# Tuning a minibinder against a MarR-family regulator

Our target was a MarR-family DNA-binding transcriptional regulator from Actinomycetes.

Target sequence: MTDEPAHRDDDGDDDRDHDAYSCARAWVALSTAHALVTDRLSAALTESCGLSMNDFEVLLRLNRVAPPGLRLGDLQPAVRLSQPSLSRMIARLAYRGLVRRERDPDDGRSVLISITEAGAAQLRRAAPVHADTLREVLLDRLTPAEHDSLAAVLDRVAGISPVGPPETRSDQI

Starting binder: MSKEALEEFLKPFLGFFEVLKENPDSSKSDEIFIEFLKKRGVNINEDNPYEISYLSDLVRVIYEALEEQ

A model of the two together, with the target as the first chain:
């Protein structure tokens, strides 16, 4: 109540109320879009290929490496599961013949996980389904400029540095 | 997705796959993808820990799937 500049609309309570409402709206939009897109992806992958979204992400990560593959600890951040839950998922994928578990020759206590040819084939069936869902929810709905804006805003929300101009920033990486 | 729609989706990345075929070291595929995108003026965030490897892997697997058709 201390100092109210006479006769002007300033940044006072009206701006803070608007900021609070727009923040809440942005949170709802973010969480709603993520939930609905993720549900659509999972449903499509399950129906087409019998894979959960987590199955897909694990197979995708394993597909980039040669045998004998990766440890559970290397996979865990990608799927955000507890290590026991991830271990059970890997066991199910191995039972289906989509991944293989082997002892690490350099550390006999560790297990290495790699994708099989059947797993790679399943991933090749699943990836077009994933891409079709992205086309429907992003490519068909948004302009390229809106894709860039969305990614930049969400990077800031996640605490990731904003992208600088491509030509002037490329020499630092 | 129809084969034609998938081919249209992949069309911007065809040059990447030609370079990747000549470089079988998978540890370099992310570097190749970054360079490919930068040469085409695509904004990428190299500080995003998931962006580069997820995108390059996804695009590559889709390309392999199309080749099997």
């Amino acid at each position: 109540m201390t100092d109210e500049p006479a006769h002007r609309d300033d940044d006072g309570d009206d701006d803070r109320d608007h900021d609070a409402y727009s923040c809440a709206r942005a949170w709802v939009a973010l969480s709603t879009a993520h939930a609905l897109v993720t549900d659509r992806l999972s449903a499509a992958l399950t129906e087409s290929c019998g894979l959960s979204m987590n199955d897909f992400e694990v197979l995708l990560r394993l597909n980039r490496v040669a045998p004998p593959g990766l440890r559970l600890g290397d996979l865990q951040p990608a799927v955000r599961l507890s290590q026991p839950s991830l271990s059970r998922m890997i066991a199910r994928l191995a039972y289906r013949g989509l991944v293989r578990r082997e002892r690490d020759p350099d550390d006999g206590r560790s297990v290495l996980i790699s994708i099989t040819e059947a797993g790679a084939a399943q991933l090749r069936r699943a990836a077009p389904v994933h891409a079709d869902t992205l086309r429907e929810v992003l490519l068909d709905r948004l302009t390229p400029a809106e894709h860039d804006s969305l990614a930049a805003v969400l990077d800031r929300v996640a605490g990731i540095s904003p992208v600088g101009p491509p030509e002037t920033r490329s020499d630092q990486i | 997705m129809s084969k034609e729609a998938l081919e249209e989706f992949l069309k911007p990345f065809l040059g990447f796959f030609e370079v990747l075929k000549e470089n079988p070291d998978s540890s370099k595929s992310d570097e190749i993808f970054i360079e490919f995108l930068k040469k085409r003026g695509v904004n990428i965030n190299e500080d995003n820990p998931y962006e580069i490897s997820y995108l390059s892997d996804l695009v590559r697997v889709i390309y392999e799937a199309l080749e099997e058709q």

Every structure and outcome you will see was predicted by computer, and none was confirmed by experiment.

## 1. D47F/I62Y

Let's begin with D47F/I62Y, which made a far better predicted binder. On the binder's fourth helix, isoleucine had rested against target A127 and A131. Tyrosine kept both contacts and added hydrogen bonds to target H130 and the A131 backbone. In a binder loop, D47 had only grazed the target, whereas F47 formed a backbone-to-backbone hydrogen bond with target V163. The binder's first helix gained contacts too. We could not divide the credit, and both substitutions entered the current lead.

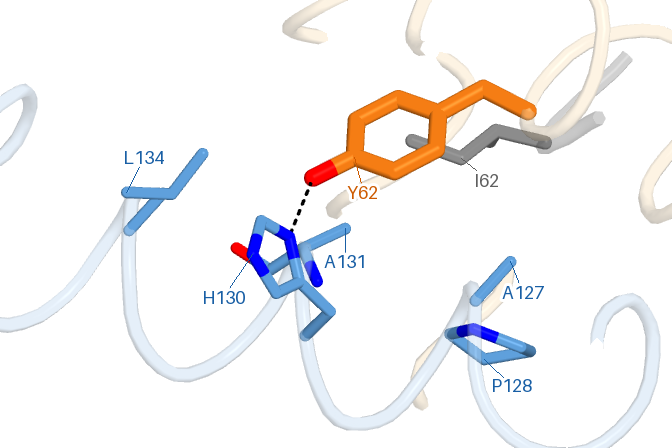
I62Y beside target A127, H130 and A131, with the old side chain gray, the new one orange and target residues blue. Each close-up shows one of several predicted models, with close polar atoms joined by dashes; the description keeps to bonds found in a majority of the models.

## 2. E51A

E51A, on the fourth helix, was predicted to weaken binding. The glutamate had sat near target D155, so you might have expected removing a like charge to help. But alanine made no lasting contact, and the binder lost interactions elsewhere with target L139 and N63, which perhaps outweighed any relief.

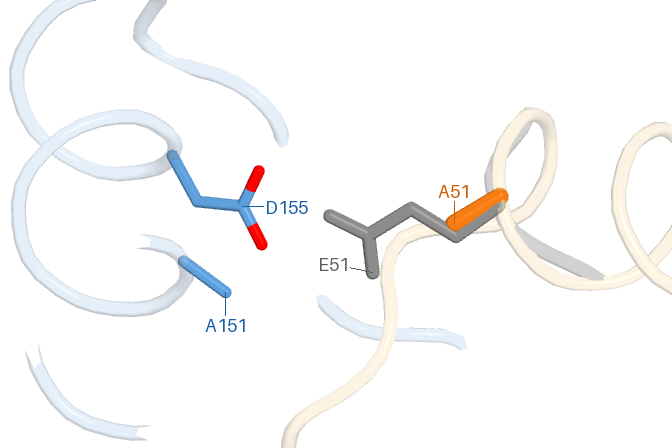
E51A with target A151 and D155.

## 3. S26K/E46M

Two loop substitutions, S26K/E46M, ranked about level with the current lead. Lysine moved a hydrogen bond from the backbone of target R64 to that of N63, while leaning against R64. Binder position 46 stayed at the fringe. It looked like an even trade, and neither was kept.

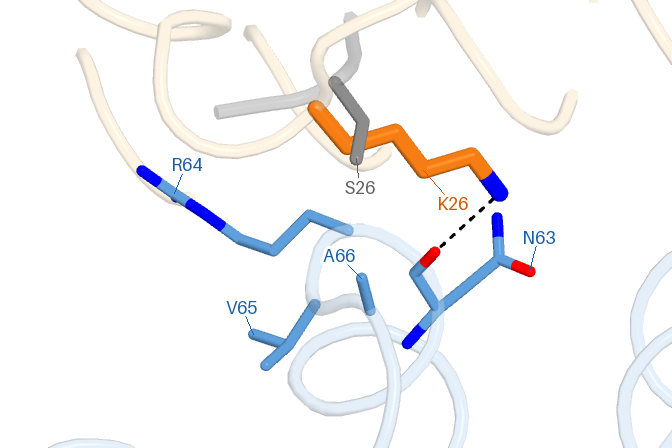
S26K with target N63, R64, V65 and A66.

## 4. I52R/Y54L

Back on the fourth helix, I52R/Y54L gave a poorer predicted binder. Position 52 had no stable partner before or after. Binder Y54, however, had hydrogen-bonded to target E57 and lain against E57, L60 and R61, and leucine retained only R61. That was the likelier cause, though this candidate alone could not separate the two.

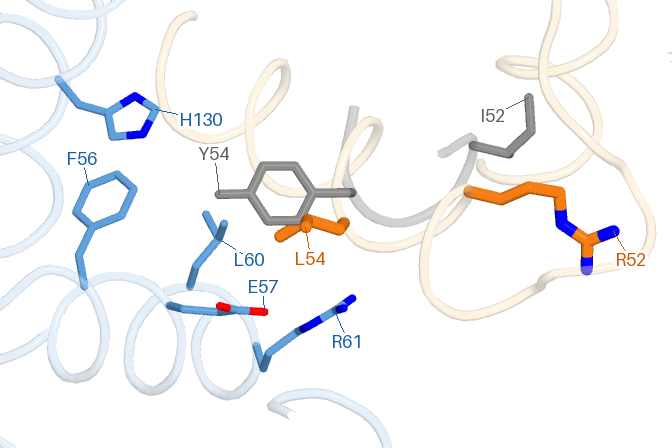
I52R/Y54L with target E57, L60 and R61.

## 5. Y54Q

What about Y54Q? It was expected to reduce affinity. Glutamine can form hydrogen bonds, yet here it held none of tyrosine's partners, and nearby binder L58 lost touch with target L60. Polarity alone apparently could not replace the reach and broad face of the ring.

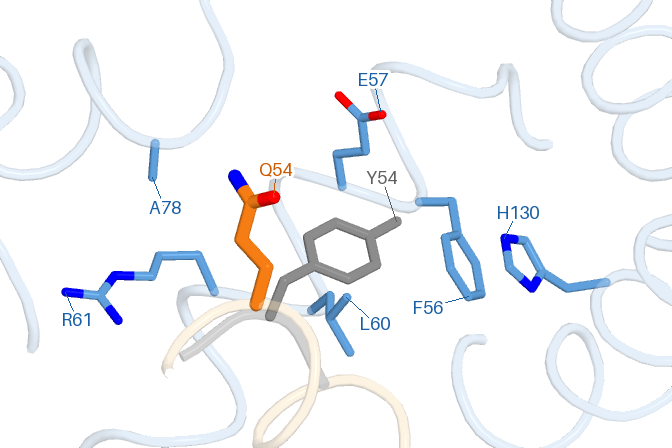
Y54Q with target E57, L60 and R61.

## 6. Y54L/L58F

The candidate Y54L/L58F ranked far lower than the current lead. Binder L54 again reached only target R61. One helical turn along, phenylalanine met the same target residues as the leucine it replaced: F56, L60 and H130. The extra bulk found no new partner and may have disturbed the fit, but L58F was never tried alone.

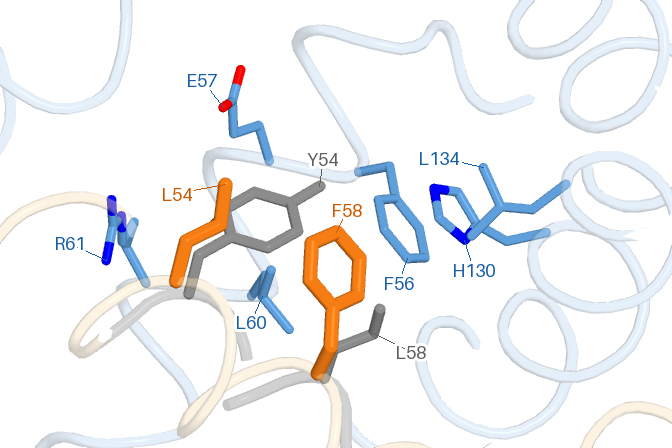
Y54L/L58F with target F56, E57, L60, R61 and H130.

## 7. S2A

Over on the first helix, S2A was predicted to strengthen binding. Serine had touched target P128 and hydrogen-bonded to D132; alanine kept just the proline contact. Elsewhere, binder S53 gained a backbone hydrogen bond to target R64, while binder Y62 lost its bond to the target A131 backbone. These exchanges did not clearly explain the gain. S2A joined D47F/I62Y in the current lead.

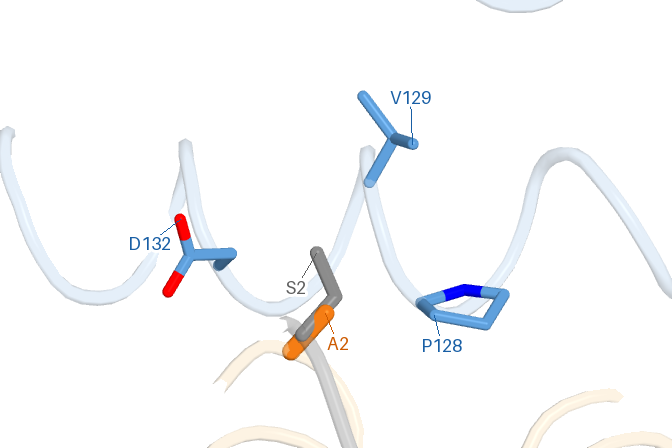
S2A with target P128, V129 and D132.

## 8. A2V

At the same position, A2V left predicted binding essentially unchanged. Valine sat against target P128 just as alanine had, and its additional carbons reached nothing new. Alanine stayed.

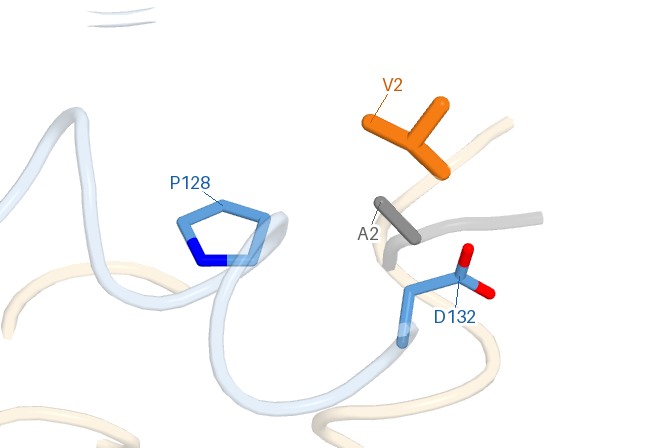
A2V with target P128 and D132.

## 9. A2G/N48T

With A2G/N48T, expected affinity hardly moved. Glycine only skimmed target P128, suggesting that this contact was dispensable. In the binder loop, T48 exchanged asparagine's hydrogen bond to target D155 for simple packing and still met target I160. Neither substitution was carried forward.

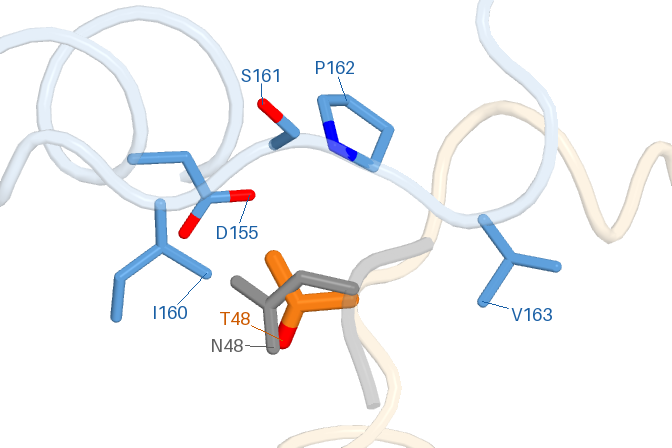
N48T with target D155 and I160.

## 10. E46M/Y50R

Next came E46M/Y50R, a poorer predicted binder than the current lead. Both positions had been marginal, and both gained contacts: the loop methionine with target D148, and the fourth-helix arginine through a hydrogen bond to the target P77 backbone. But consider the first helix, where binder E8 lost target L139, and binder F9 lost target A131 and L134. Gains at the edge may have cost more useful hydrophobic packing.

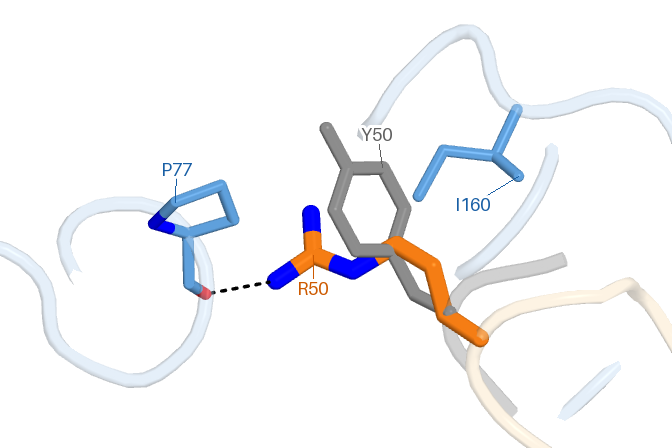
Y50R with target P77 and I160.

## 11. F47N/D57E

F47N/D57E was expected to reduce affinity. On the fourth helix, D57 had formed salt bridges with target R61 and R64. Glutamate, with the same charge but one more carbon, lost both and hydrogen-bonded to target N63. Meanwhile, binder N47 bonded to the backbone of target S161, and the backbone link to V163 disappeared. Either substitution could have been responsible.

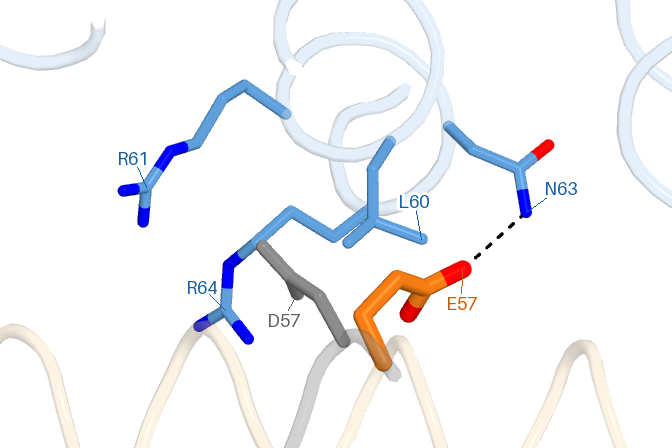
D57E with target L60, R61, N63 and R64.

## 12. S26K

On its own, S26K made no appreciable difference to predicted binding. The loop's hydrogen bond again shifted from the backbone of target R64 to that of N63, and binder E64 lost its own bond to N63. This edge seemed to tolerate either arrangement, and serine remained.

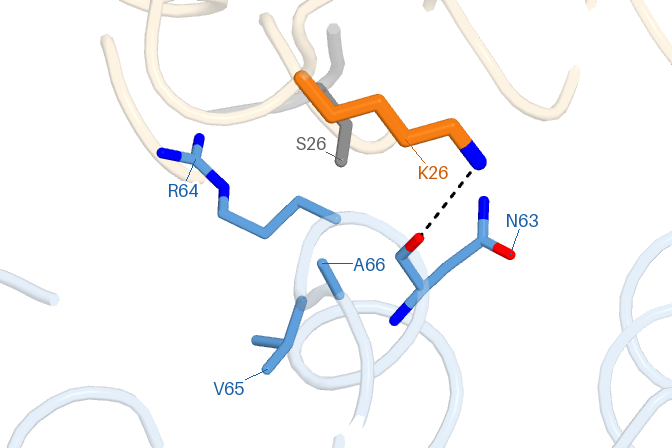
S26K beside target N63 and R64.

## 13. E64Y

E64Y, late in the fourth helix, ranked alongside the current lead and was not kept. Tyrosine gave up glutamate's hydrogen bond to target N63 but still lay against target R124. Once more, that bond appeared to matter little.

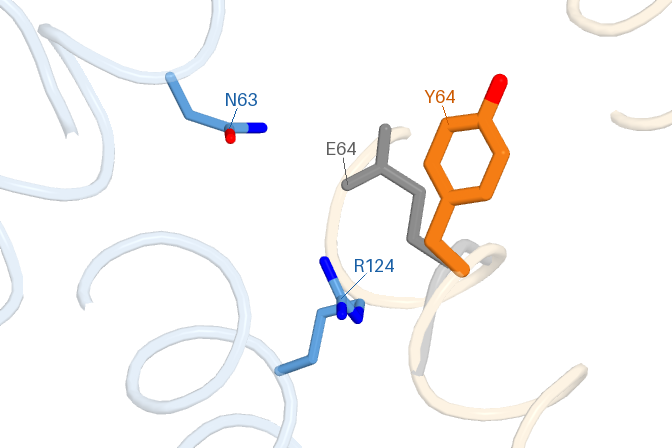
E64Y with target N63 and R124.

## 14. Y54L

Y54L, now by itself, was predicted to weaken binding. Leucine kept target R61 but surrendered the contact with L60 and the hydrogen bond to E57. Here we could assign the cost to one substitution, and infer that being hydrophobic was not enough at this position.

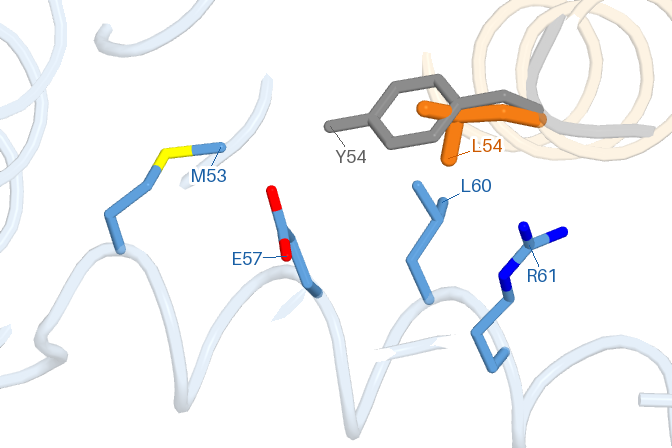
Y54L with target M53, E57, L60 and R61.

## 15. Y54R

And Y54R? That candidate ranked lower. Arginine formed a salt bridge with target E57, but the packing against L60 and R61 vanished, along with several polar contacts elsewhere. Taken with leucine and glutamine, this suggested that the site favored tyrosine's combination of a flat ring and a hydrogen-bonding tip.

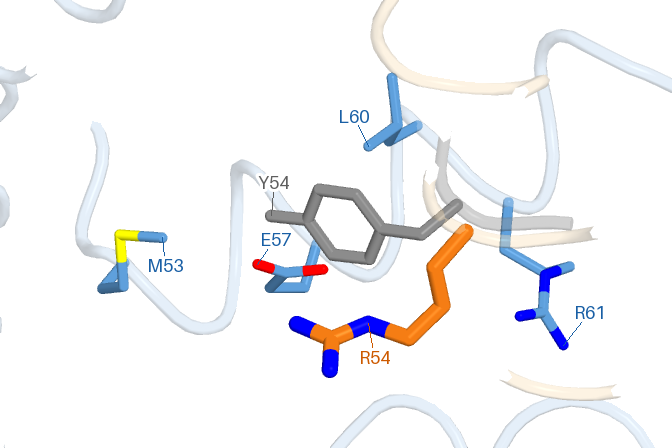
Y54R with target M53, E57, L60 and R61.

## 16. A2G/S26K

The pairing A2G/S26K was neither a better nor a poorer predicted binder. Glycine loosened the contact with target P128, and lysine touched target R64 without a hydrogen bond. Binder F9 lost packing while binder Y62 regained its bond to the target A131 backbone. The contacts did not explain the tie, and the current lead stood.

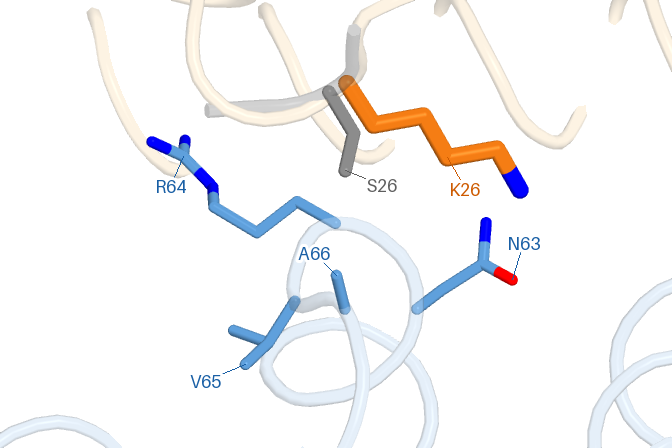
S26K with target N63, R64, V65 and A66.

## What the predictions favored

The best design carried S2A/D47F/I62Y and ranked far higher than the start, with a confidently modelled interface.

Final binder: MAKEALEEFLKPFLGFFEVLKENPDSSKSDEIFIEFLKKRGVNINEFNPYEISYLSDLVRVYYEALEEQ

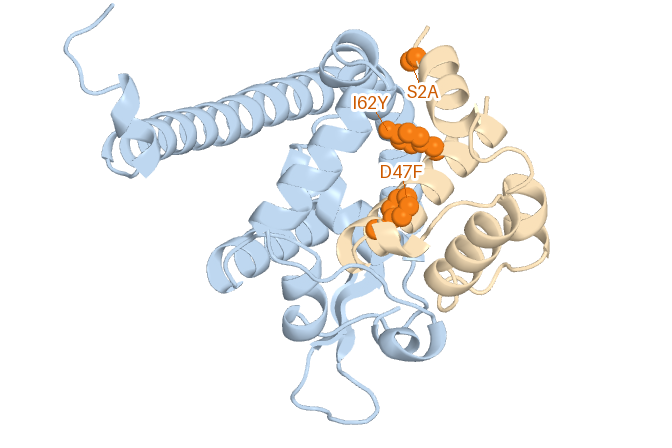
The final complex, with the target pale blue, the binder pale orange and side chains that differ from the start as orange spheres.

So what should you take away? The binder's fourth helix carried much of the interface. The predictions favored tyrosine at position 54, against target E57, L60 and R61, and leucine at 58, against target F56, L60 and H130. They also favored a short acidic side chain at 57 for target R61 and R64, tyrosine at 62 for target A127, H130 and A131, and phenylalanine at loop position 47, whose backbone paired with target V163. Of these, only position 54 was varied alone.

On the first helix, alanine or valine suited position 2, beside target P128, while binder A5, L6 and F9 supplied nonpolar packing around target A131. Binder positions 26 and 64 tolerated the replacements tried.

As for what to avoid, the predictions went against leucine, glutamine or arginine at binder position 54, against E51A despite the apparent charge clash it removed, and against the pairs E46M/Y50R, F47N/D57E and especially Y54L/L58F. Above all, they favored adding hydrogen bonds while preserving the central packing.